The starting design is a nanobody (VHH) that sits against a protein from the Pseudomonas prophage PssSM-03. Its CDR3 runs along the target's N-terminal loop, while CDR1, CDR2 and part of the framework meet the neighbouring helices and loops. All structures and outcomes here are computed predictions, and none comes from an experiment.

Target sequence: MSKQFDMELFLAGVLTGSHATRRRHVRQAKIIQAEIAEHWQRKTPWAWQRKHVAWFLDHRLAERSQATRYYYLLTVQLLARRLETSWVFHR

Starting nanobody: EVQLVESGGGLVQPGRSLTLSCAASGFTVRLATMGWYRQAPGKQRELVAAIYRDRINYADSVKGRFTISRDNAKNSIYLQMNSLRPEDTALYYCAAALPYSEFTYWGQGTQVTVSS

The predicted pose of the binder on its target:
């Protein structure tokens, strides 16, 4: 009866805002998950350390606008809240 | 072994109420994110309600009508469904996201049919 990790359920307890905003957070979290899994072989947020998330922000968003980076930082804050951790990143 | 067993589905008239139950074993519901999903024929599965610690979230379509609750002593969650509409007709699933687990766990579902 087990299934693959469901990012939507994982975040459901901390998601806020409009339906569209909640969907964006889930979509971005799935992108972060896929990139960290591919590069670091850490399949779920339970296995993440600050360095994995910093790597994503610094290397996978390097060619993206500052606005795009800001929206991903908001999603990272939700992930940190769900994990009950306090990652600090600068812009 | 993780198990989730839903119950309480049935056929009800529009405007009536129904309570779904999900009994969990193999983990403590207090420590998990627990949720109710539903899937109607021909539609994508939809998260209806979720509970994690003291936080609760609902889909906009059910806000004000449905209430999720947790009973830690019975290791169970519930979905109180009020003011039921035909569009609430679906197979309802209990789901659990456990700490440190690579998997989300699912029950087999309980059918809710709202029809005159």

Residues are numbered sequentially along each chain, without an antibody scheme. Binder E102 and T104 pair backbone to backbone with target F5 and K3. Binder T33 and A97 touch target L9, and binder P99 and Y100 rest on target W46.

Mutant 1, Y52R in CDR2, is predicted to leave binding about unchanged. The tyrosine hydrogen-bonds to target R82 and E84. Arginine forms a salt bridge with target E84 but brings a positive charge close to target R82, so gain and cost may cancel. The starting design remains the running best.

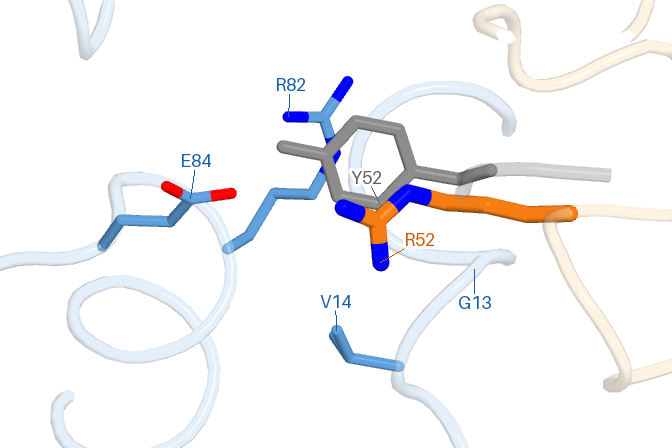
Y52R, with the old side chain in gray, the new one in orange, and target G13, V14, R82 and E84 in blue. Here and below, any dashes link polar atoms that lie close in one sampled model; the text follows the consensus of the predictions, so the two can differ.

Mutant 2, P99E in CDR3, is predicted to improve binding. Glutamate keeps the proline's contact with target W46 and adds a salt bridge to target R82. That charge pairing plausibly outweighs the hydrogen bonds lost from binder Y52 and E102. The mutation is carried forward.

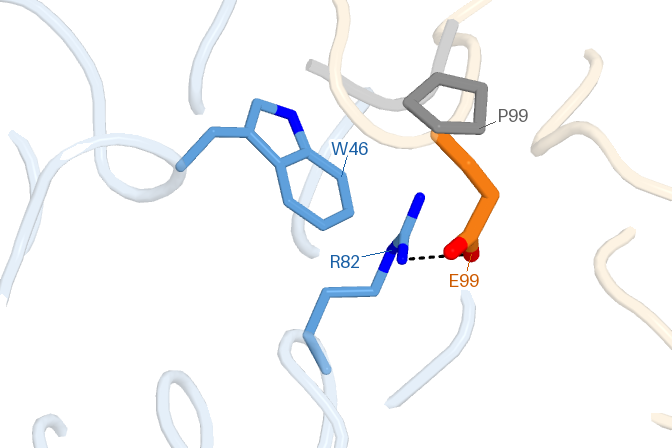
P99E beside target W46 and R82.

Mutant 3 combines A97L and F103D in CDR3, and the pair is predicted to be advantageous. Alanine touches only target L9, whereas leucine reaches the hydrophobic group of target F5, L9 and F10. Aspartate only grazes target K3, where the phenylalanine lay, though its charge may suit that lysine. Either mutation could supply the gain, and both join the running best.

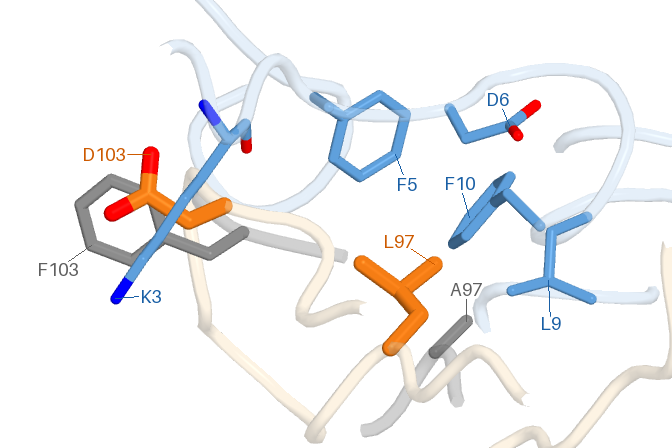
A97L and F103D with target K3, F5, D6, L9 and F10.

Mutant 4, with N57F in CDR2 and S101G in CDR3, is predicted to be helpful. Position 57 trades hydrogen bonds to the backbone of target A12 and L15 for ring contacts with target A12 and R22. Glycine keeps the serine's backbone hydrogen bond to target W46. Elsewhere, the framework gains contacts with target M1 and S2, while binder E99 loses its salt bridge and binder L97 leaves target L9. The two mutations cannot be credited separately, and both are kept.

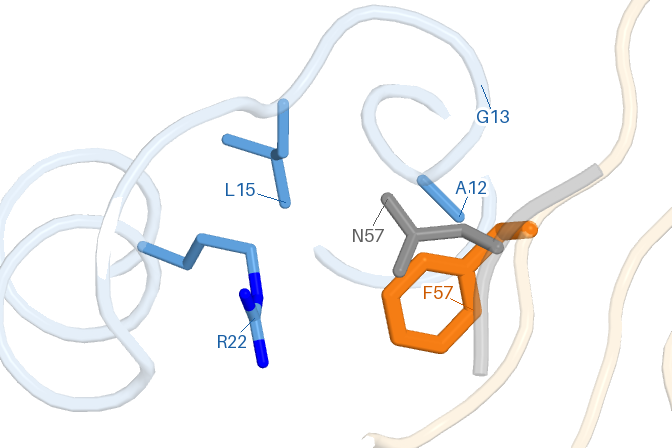
N57F among target A12, G13, L15 and R22.

In mutant 5, G101L is predicted to be harmless. The backbone hydrogen bond to target W46 goes, and leucine merely brushes target F5, T44 and W46. Glycine thus seems dispensable, but the running best stays as it is.

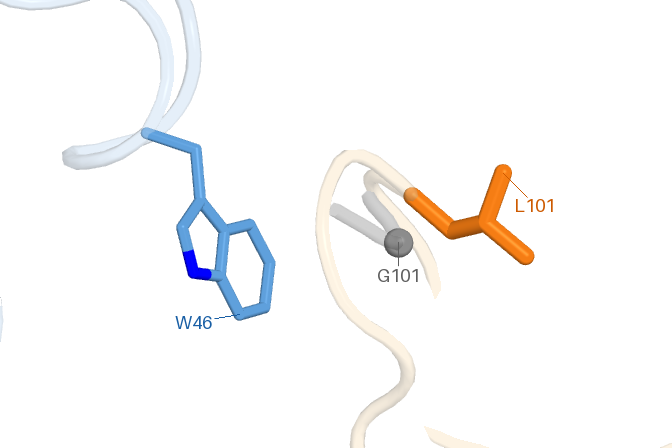
G101L next to target W46.

Mutant 6, T104W in CDR3, is predicted to impair binding severely. Threonine hydrogen-bonds to the backbone of target K3, Q4 and D6, and tryptophan retains only the bond to Q4. Binder Y93 and W106 also lose contacts with target M1 and S2, respectively. The bulky ring probably disturbs the close pairing of the two chains, and the mutation is dropped.

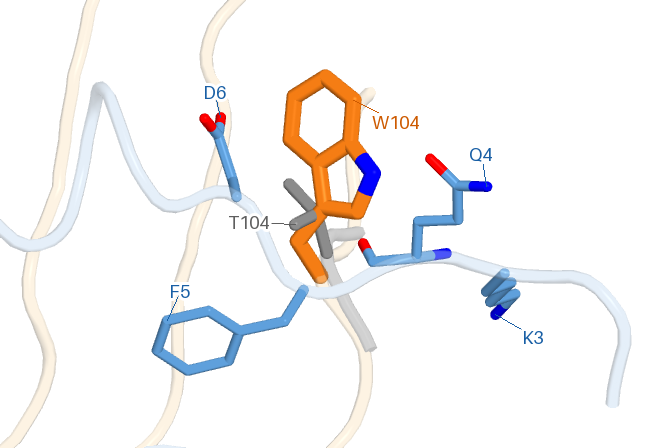
T104W along target K3, Q4, F5 and D6.

Mutant 7 carries R55K in CDR2 together with L97N, a combination predicted to be harmful. Lysine keeps the arginine's contact with target G13 but loses target V14. Asparagine gives up target F5 and F10 for contact with target L9 and a hydrogen bond to the backbone of target D6. Placing a polar amide in a hydrophobic patch is the likelier cost, although it is not tested alone. Neither mutation is kept.

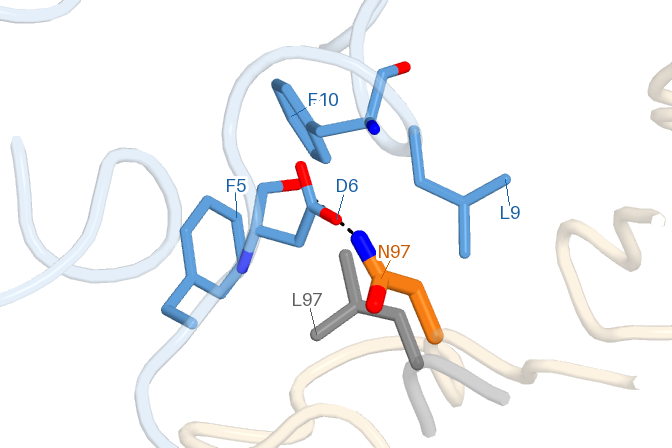
L97N with target F5, D6, L9 and F10.

For mutant 8, T33V in CDR1 and D103F are predicted to be damaging together. Valine still touches target L9 but lacks the hydroxyl that bonds to target R82. The restored phenylalanine lies against target K3 and Q4, removing a negative charge from beside the lysine. Either polar loss could matter, and the running best retains T33 and D103.

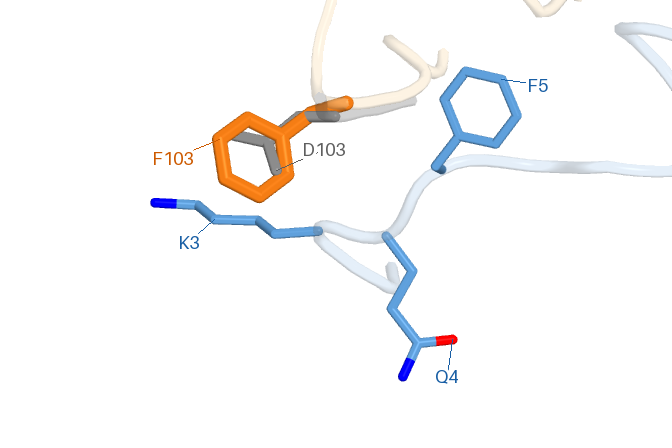
D103F beside target K3, Q4 and F5.

Mutant 9, R53F in CDR2, is predicted to be tolerated. The salt bridge to target E84 disappears and phenylalanine finds no lasting contact, which suggests that the bridge contributes little. The mutation is not carried forward.

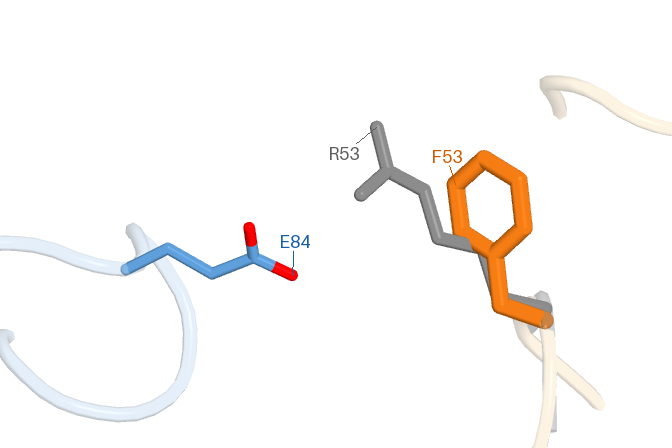
R53F and target E84.

Mutant 10, L97Y, is predicted to impair binding. Tyrosine keeps the leucine's contacts with target F5 and F10, adds target L9 and hydrogen-bonds to target W46. However, binder T33 loses its bond to target R82, and binder L47 loses target L9. The ring may be too large to fit without shifting its neighbours. Leucine stays.

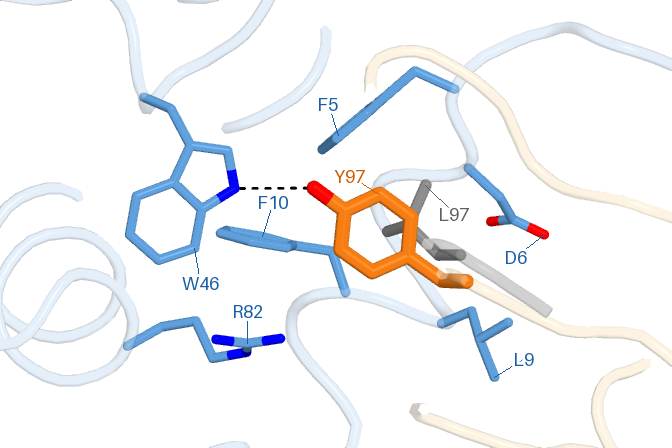
L97Y among target F5, L9, F10, W46 and R82.

Mutant 11 pairs Y100V with G101W in CDR3 and is predicted to be harmful. Valine loses the tyrosine's contact with target W46, while tryptophan only skims that residue and lacks the glycine's backbone bond to it. Since G101L sheds the same bond harmlessly, the lost packing at 100 or the bulk at 101 is the more probable cause. Both mutations are set aside.

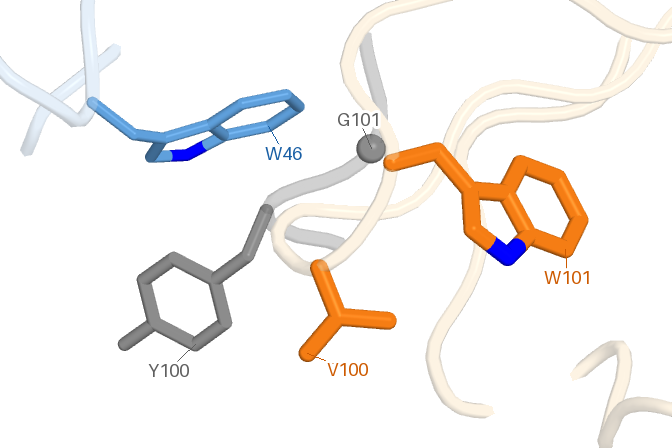
Y100V and G101W around target W46.

In mutant 12, R55M is predicted to be neutral. Methionine stays on target G13 and lets go of target V14, so the arginine's charge appears unnecessary. The running best is unchanged.

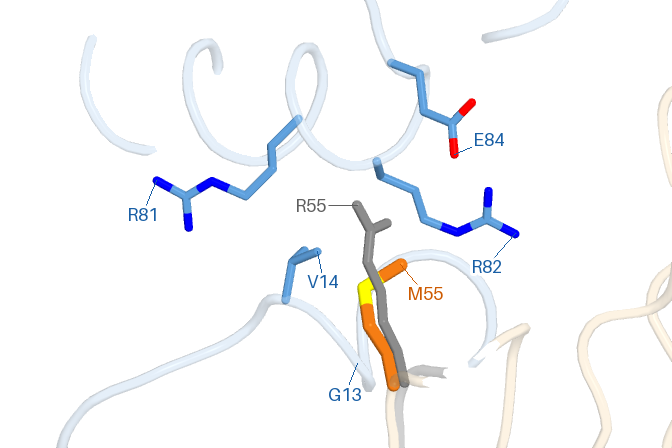
R55M with target G13, V14, R81, R82 and E84.

Mutant 13 brings F57P and Y100M, which are predicted to be tolerated as a pair. Proline holds on to target A12 and touches target G13 in place of R22. Methionine takes over the tyrosine's contact with target W46. Neither site seems to require an aromatic ring, though opposing effects could be hidden. The pair is not adopted.

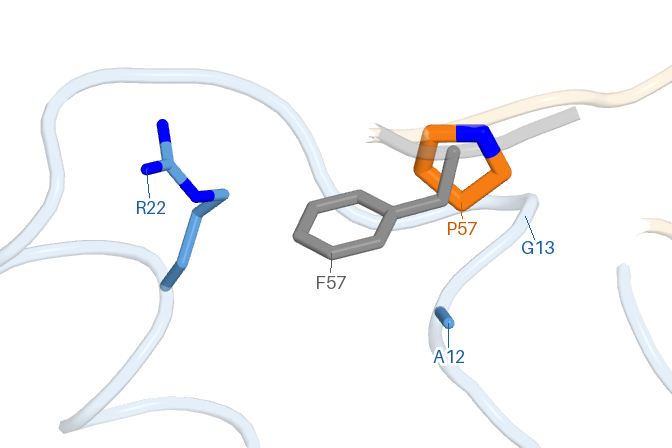
F57P near target A12, G13 and R22.

Mutant 14, D103E, is predicted to make little difference. Glutamate has a looser contact with target K3 but preserves the negative charge, which may count for more than the exact fit. Aspartate remains.

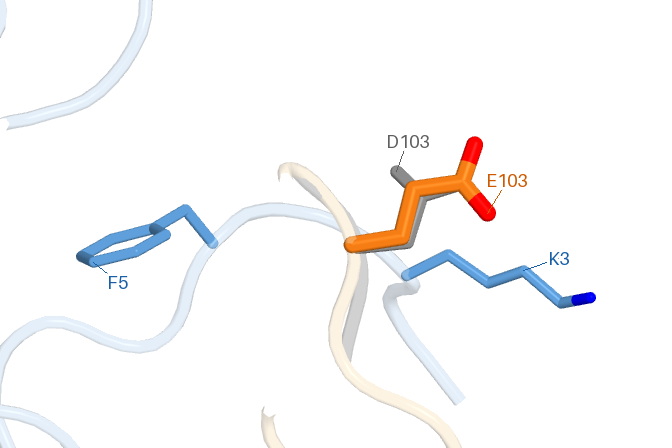
D103E beside target K3 and F5.

For mutant 15, L97F is predicted to be damaging. Phenylalanine adds target L9 and W46 to the leucine's partners, target F5 and F10, so the contacts alone do not explain the result. Taken with L97Y, it suggests that an aromatic ring fits this space poorly. The running best keeps leucine.

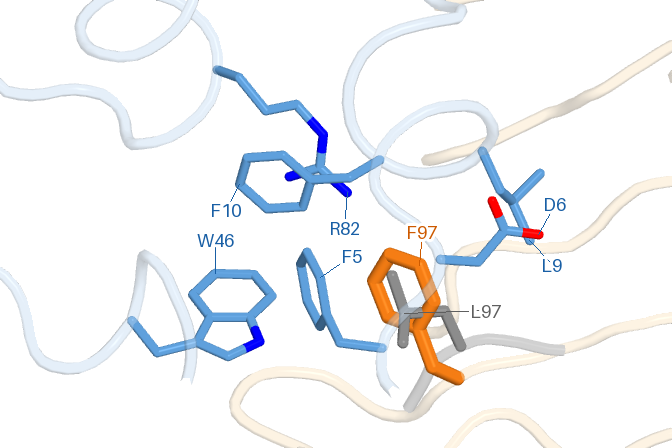
L97F among target F5, L9, F10, W46 and R82.

Mutant 16, R55Y, is predicted to be harmless. Tyrosine covers target G13 and V14 just as arginine does, with no evident benefit from the ring, and it is not taken up.

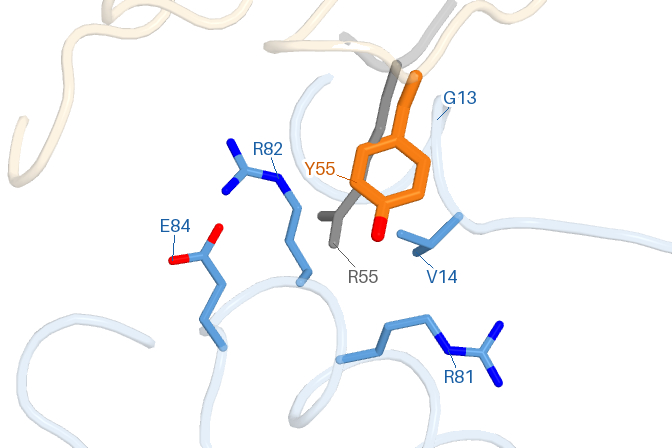
R55Y with target G13, V14, R81, R82 and E84.

Mutant 17, R55A, is predicted to be tolerated. Alanine still reaches target G13, and losing target V14 has little effect. This indifference to side chain at 55 points further toward L97N as the cost in mutant 7. Arginine stays.

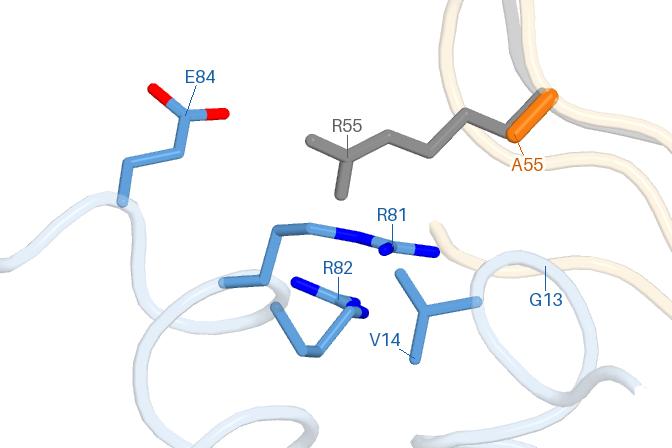
R55A with target G13, V14, R81, R82 and E84.

The best design overall is mutant 4, which carries N57F, A97L, P99E, S101G and F103D. It is predicted to bind far better than the starting design, and its interface is modelled with confidence.

Final nanobody: EVQLVESGGGLVQPGRSLTLSCAASGFTVRLATMGWYRQAPGKQRELVAAIYRDRIFYADSVKGRFTISRDNAKNSIYLQMNSLRPEDTALYYCAALLEYGEDTYWGQGTQVTVSS

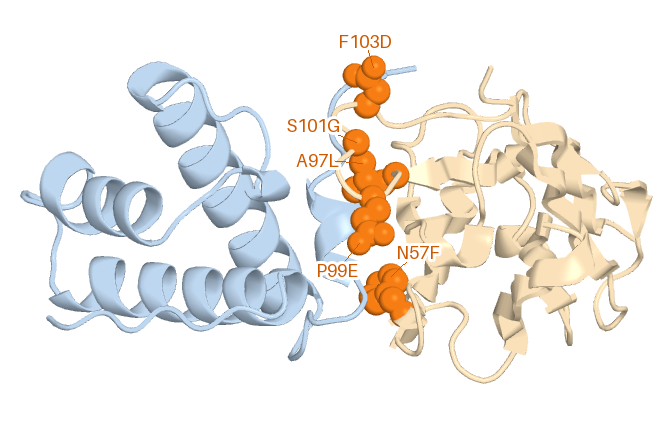
The whole final complex, with the target in pale blue, the binder in pale orange and the side chains that differ from the start as orange spheres.

Against this target, the predictions favor a CDR3 that lies close along the N-terminal loop, with binder E102 and T104 pairing with the target backbone. Threonine suits position 104, where tryptophan is the most damaging mutation tried. At binder 97 they favor leucine, a medium-sized aliphatic side chain, against target F5 and F10. Aromatic rings there are best avoided even though they touch more of the target, and a polar side chain probably is too.

Evidence from paired mutations is less certain, but it supports a hydroxyl at binder 33 for target R82, an acidic residue at 103 near target K3, a nonpolar one at 57 on target A12, and a side chain at 100 long enough to reach target W46. Glutamate is favored over proline at binder 99, although its salt bridge is absent from the final model. Binder 53 and 55 accept the single substitutions tried, as 52 accepts arginine and 101 leucine, and none of those changes offers a predicted gain.